Interviewer: The target is thioredoxin from Eubacteriales: MLTELTNQNYNEVFSTEKPLVVEFYSPTCTHCKRTEAGLNEVAEEQGENVVIAKCDITANPALAQQYDVTQLPTLLFIKNGDIREKLVGFTHKLIIAENIKKLV

The starting design is a 70-residue minibinder: QSAAARKRRKERLLRQFRRRAQSASVDEARELFARFVHEMTKDGDDDESEELVKLHKAYERLLARKAAAQ

Folding the sequences together gives this model.
Amino acid sequence: MLTELTNQNYNEVFSTEKPLVVEFYSPTCTHCKRTEAGLNEVAEEQGENVVIAKCDITANPALAQQYDVTQLPTLLFIKNGDIREKLVGFTHKLIIAENIKKLV
Amino acid sequence: QSAAARKRRKERLLRQFRRRAQSASVDEARELFARFVHEMTKDGDDDESEELVKLHKAYERLLARKAAAQ
């Protein structure tokens, strides 16, 4: 189950030492729904080895601006606060998993 | 495009991946894998196919062979 990222829990979510994946999405984005299905599968497979969160840009425009999110979906792959990869558009679960491996 | 045509296209992509990845470095193989996953799934109606499973297995076997060679 994906954590909803907001300004309220930002510090908690980003404090993890685990690989962190953040999906920026909107409620009407079809490619986001398809990408999120893959994110849910990866979350189930990886369990406690990764933190996977999602951020609704319509509810959190400041976070979207902070990370220069201009197209949806956008996935950020983060380790120790550093963005290691930024992927835009539909991303298949196999690509998500591969990018998580690069963060280990 | 028919289901049969989509399957034949995926089979061709799998063969191309195997051929191109044989001489690739680990970094090149990763990029090829991502490109071929994208090509097999870009139409949006087949995120789970036999050919995609085979592509993934071929990629994992390739990485294992390259790690063993070091």

Where do they meet?

Designer: The site centres on the target's His92, in a loop, and Leu94, Ile95 and Glu98 in the following helix. The binder's second and third helices cover these residues, while the loop between them reaches the target's Arg34, Glu41 and Lys93. All the structures and binding effects here are computed, not measured.

Interviewer: What does Thr41Ser do to the binder?

Designer: It ranks far lower, and we keep the starting design. Thr41, in helix 2, makes a backbone hydrogen bond with the target's Arg34 and rests against its His92. Serine lacks only a methyl group, yet the mutant has no reliable placement, so the cause is unclear.

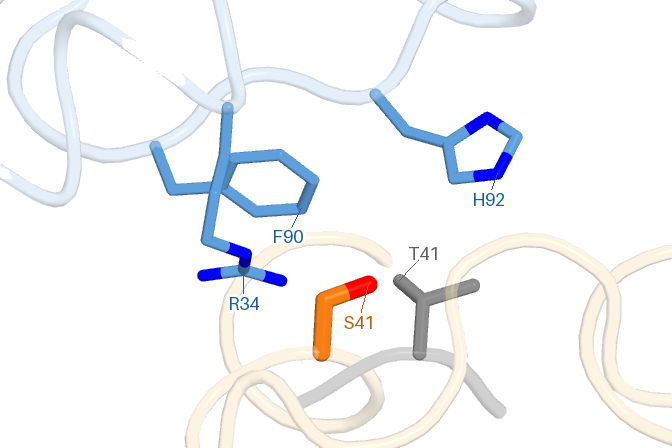
Thr41Ser near the target's Arg34, Phe90 and His92, with the old side chain gray, the new one orange and target residues blue. Throughout, dashed lines are the polar contacts of just the one model drawn; the discussion ignores those that don't recur across predictions.

Interviewer: And Glu48His, in the loop?

Designer: Predicted affinity is higher, making this the running best. Glu48 forms a salt bridge with the target's Lys93 but also sits near its negatively charged Glu41. Histidine gives up the bridge and hydrogen-bonds to that glutamate. Replacing repulsion with a bond apparently outweighs the loss.

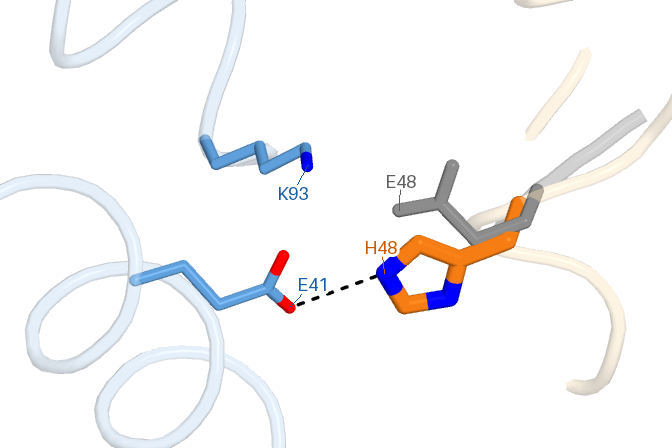
Glu48His with the target's Glu41 and Lys93.

Interviewer: What about Gly44Tyr, in the same loop?

Designer: It is predicted to diminish binding sharply, and is dropped. Gly44 only grazes the target's Arg34. The loop may not accommodate a bulky ring, though no dependable complex emerges to confirm that.

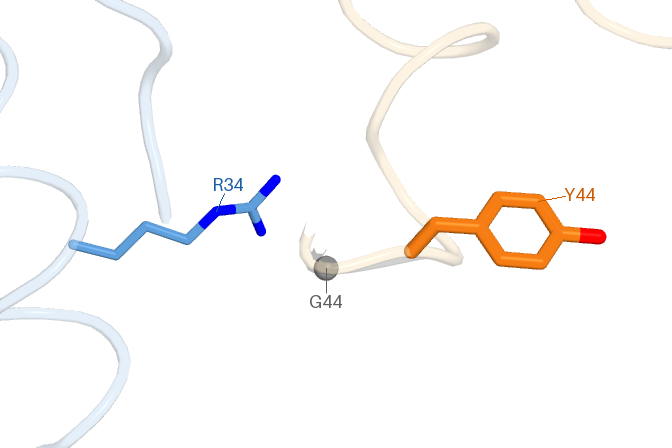
Gly44Tyr, overlaid on the earlier pose, beside the target's Arg34.

Interviewer: How does Ala34Leu fare, in helix 2?

Designer: The modelled interface improves, and leucine joins His48 in the running best. Alanine hardly reaches the target's Ile95, whereas leucine lies against both Ile95 and Glu98. The longer nonpolar side chain probably fills spare room there.

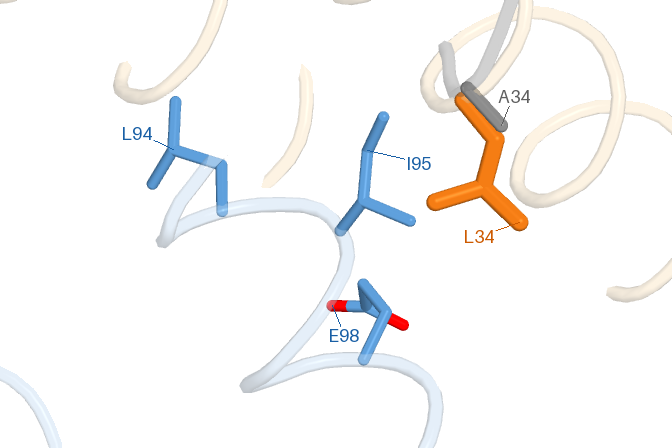
Ala34Leu with the target's Leu94, Ile95 and Glu98.

Interviewer: What happens with Val37Ile+His38Ile?

Designer: The pair ranks much lower and is discarded. In helix 2, Val37 nestles among the target's His92, Leu94 and Ile95, while His38 just brushes Ile95. Isoleucine could crowd that cluster, but the mutant's placement is uncertain and neither mutation can be blamed individually.

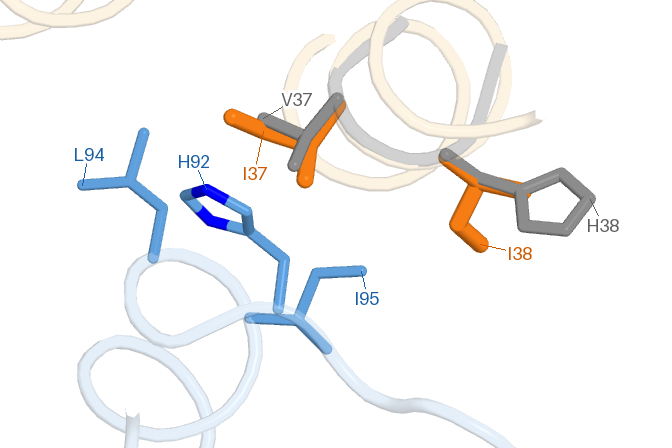
Val37Ile+His38Ile, overlaid on the earlier pose, with the target's His92, Leu94 and Ile95.

Interviewer: Suppose the binder takes Leu34Trp.

Designer: That is expected to be a far weaker binder, so leucine stays. Its contacts with the target's Ile95 and Glu98 give way to no convincing arrangement. Tryptophan's rigid double ring is plausibly too large for the space.

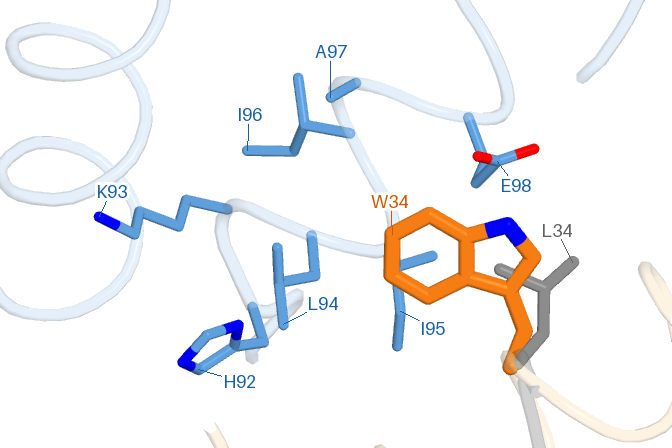
Leu34Trp, overlaid on the earlier pose, along the target's His92 to Glu98.

Interviewer: And His56Tyr+Tyr59Lys, in helix 3?

Designer: The modelled interface deteriorates badly, and neither is kept. Position 56 touches the target's Leu94 with either ring. Tyr59 lies against the target's Glu98 and hydrogen-bonds to it; lysine makes a salt bridge instead, but approaches the target's positive Lys101. The binder's Glu60 gains a bridge to Lys101, while its Arg30 loses contact with the target's Lys102. Lost tyrosine packing and charge repulsion may contribute, although the mutations' effects cannot be separated.

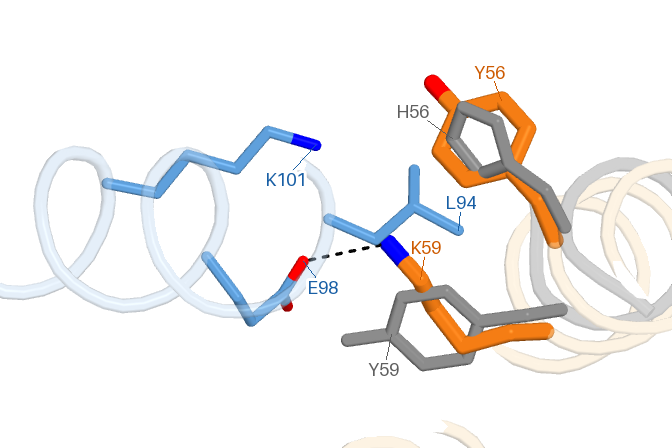
His56Tyr+Tyr59Lys with the target's Leu94, Glu98 and Lys101.

Interviewer: What does His56Lys do alone?

Designer: Predicted affinity is essentially unchanged, and histidine remains. Both side chains rest on the target's Leu94, suggesting that lysine's hydrocarbon stem can substitute for the ring.

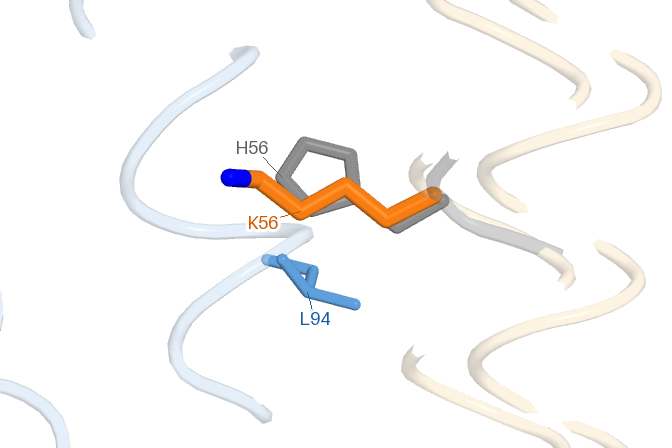
His56Lys against the target's Leu94.

Interviewer: What about Thr41Ser now that the binder carries Leu34 and His48?

Designer: Again it ranks far lower and is set aside. Threonine contacts the target's Arg34 and His92 as before, while the serine mutant finds no trustworthy fit. The contacts do not explain such sensitivity.

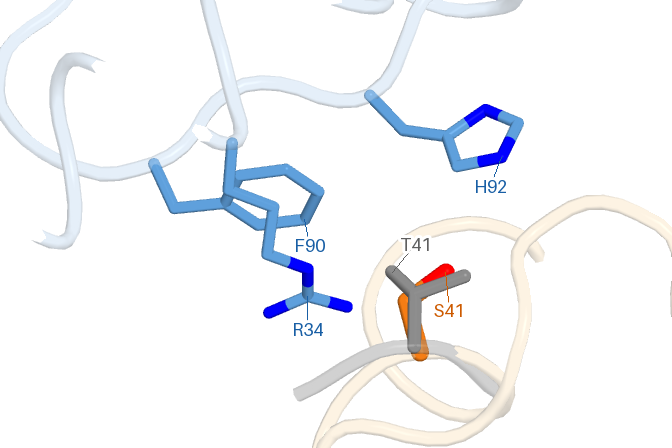
Thr41Ser, overlaid on the earlier pose, with the target's Arg34, Phe90 and His92.

Interviewer: How about Arg30Asn, in helix 2?

Designer: Predicted affinity is much lower, so arginine stays. It forms a salt bridge with the target's Glu98 and leans on its Lys102. Short, neutral asparagine cannot make that bridge, which may be why the mutant has no clear position on the target.

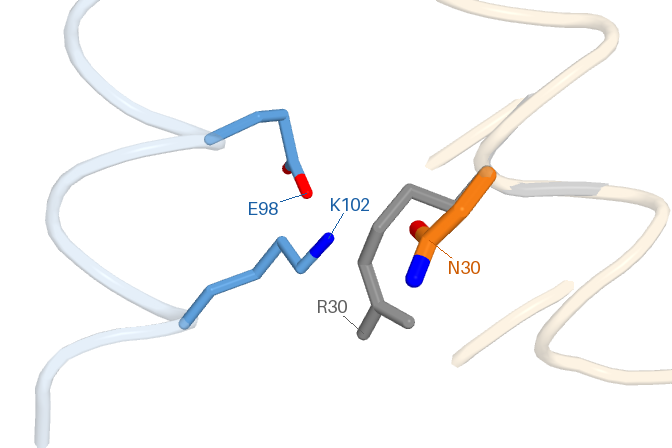
Arg30Asn, overlaid on the earlier pose, with the target's Glu98 and Lys102.

Interviewer: And Arg30Lys+Asp47Asn?

Designer: Together they are predicted to diminish binding greatly, and both are dropped. The binder's Asp47, in the loop, pairs with the target's Arg34 and meets its His92 through packing and a backbone hydrogen bond. Asparagine removes that negative charge, while lysine keeps position 30 positive but changes its geometry toward the target's Glu98. Either could matter, and there is no credible complex to inspect.

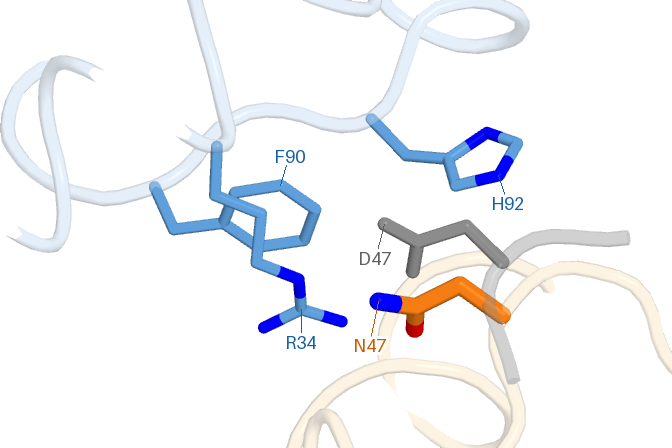
Asp47Asn from this pair, overlaid on the earlier pose, with the target's Arg34, Phe90 and His92.

Interviewer: What comes of His48Ser?

Designer: It is expected to be a weaker binder, and histidine is retained. Serine makes no lasting target contact, probably being too short to reach the target's Glu41. The binder's Thr41 also loses its bond with the target's Arg34, and a new salt bridge from the binder's Glu31 to the target's Lys102 seems not to compensate.

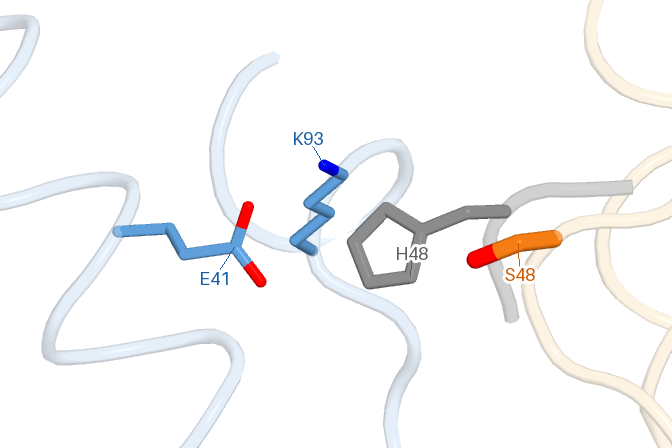
His48Ser with the target's Glu41 and Lys93.

Interviewer: And the binder's Leu34Val?

Designer: Valine ranks far lower, leaving leucine in place. Both touch the target's Ile95 and Glu98, so the contacts alone do not explain it. Valine branches next to the backbone and suits helices less well than leucine or alanine, which might contribute.

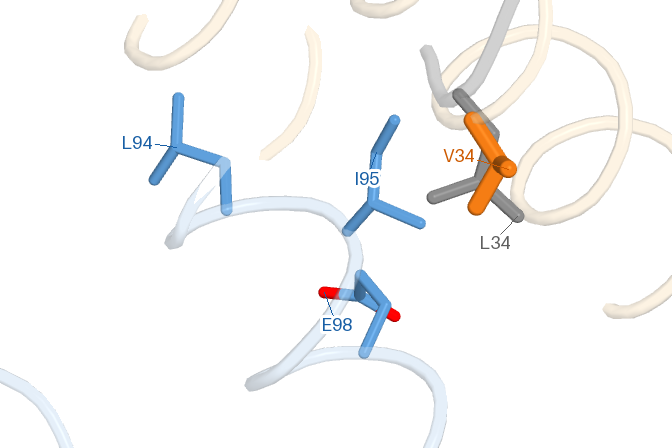
Leu34Val with the target's Leu94, Ile95 and Glu98.

Interviewer: What does Thr41Ser+Gly44Asp do?

Designer: The pair is predicted to boost binding and enters the running best. Ser41 keeps the backbone hydrogen bond with the target's Arg34, though it loses the His92 contact. Asp44 adds another backbone hydrogen bond with that arginine, and the binder's Asp45 now lies against it. Since serine alone fares poorly in this background, aspartate seems to make the difference, perhaps by settling the loop around the positive charge. Whether it would help without serine is unknown.

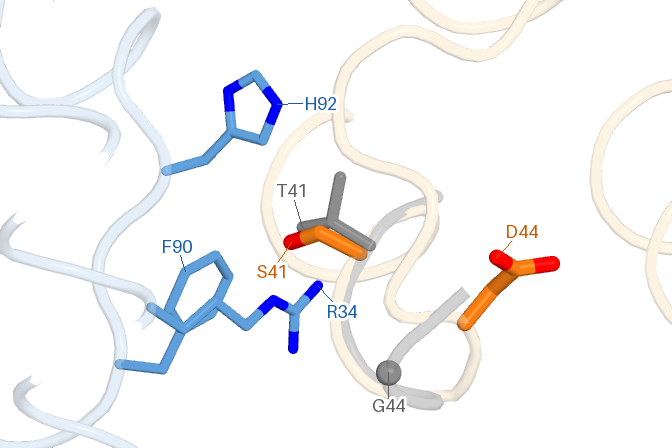
Thr41Ser+Gly44Asp with the target's Arg34, Phe90 and His92.

Interviewer: What about Asp45Phe, next door?

Designer: Predicted affinity is lower, so aspartate stays. Phenylalanine still contacts the target's Arg34, but a negative side chain probably suits that positive neighbour better, even without a salt bridge.

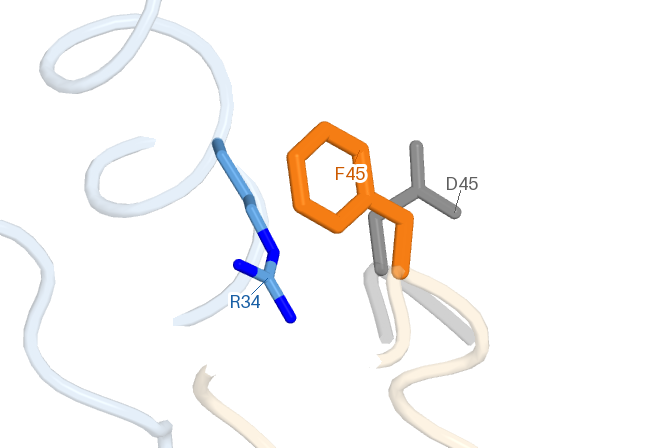
Asp45Phe beside the target's Arg34.

Interviewer: And Tyr59Asn?

Designer: The modelled interface deteriorates severely, and tyrosine is kept. Asparagine loses both the packing and the hydrogen bond with the target's Glu98, and the binder shifts. Its Arg30 no longer pairs with Glu98, and its Phe33 and Val37 leave the target's Leu94, although its Ser49 gains a hydrogen bond to the target's His92. Tyrosine seems to brace the whole arrangement.

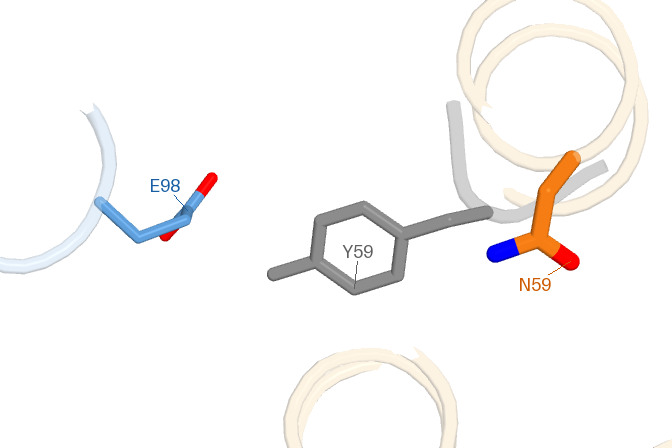
Tyr59Asn with the target's Glu98.

Interviewer: Which design is best overall?

Designer: The one carrying Ala34Leu+Thr41Ser+Gly44Asp+Glu48His. It ranks far higher than the start, with a confidently predicted interface.

Its sequence is: QSAAARKRRKERLLRQFRRRAQSASVDEARELFLRFVHEMSKDDDDDHSEELVKLHKAYERLLARKAAAQ

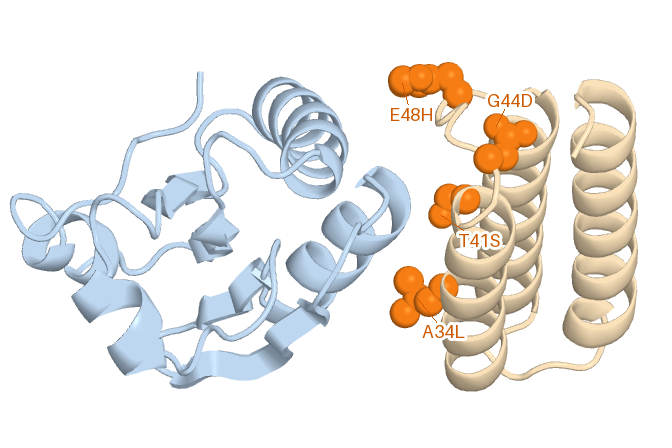
The final complex, with the target pale blue, the binder pale orange and side chains that differ from the start as orange spheres.

Interviewer: So what does this target want from a binder?

Designer: The predictions favor nonpolar cover over the target's His92, Leu94 and Ile95, supplied by the binder's Phe33, Leu34, Val37 and Leu52. Position 34 does best with leucine, and position 56 accepts histidine or lysine. The target's Glu98 is well served by a long positive arginine at binder position 30 and a tyrosine at 59 that both packs and hydrogen-bonds.

Around the target's Arg34, they favor aspartates at binder positions 44, 45 and 47, with serine at 41 only alongside Asp44. Histidine at 48 offers the target's Glu41 a hydrogen bond. They disfavor glutamate or serine at 48, aromatic rings at 44 or 45, tryptophan or valine at 34, and asparagine at 30 or 59.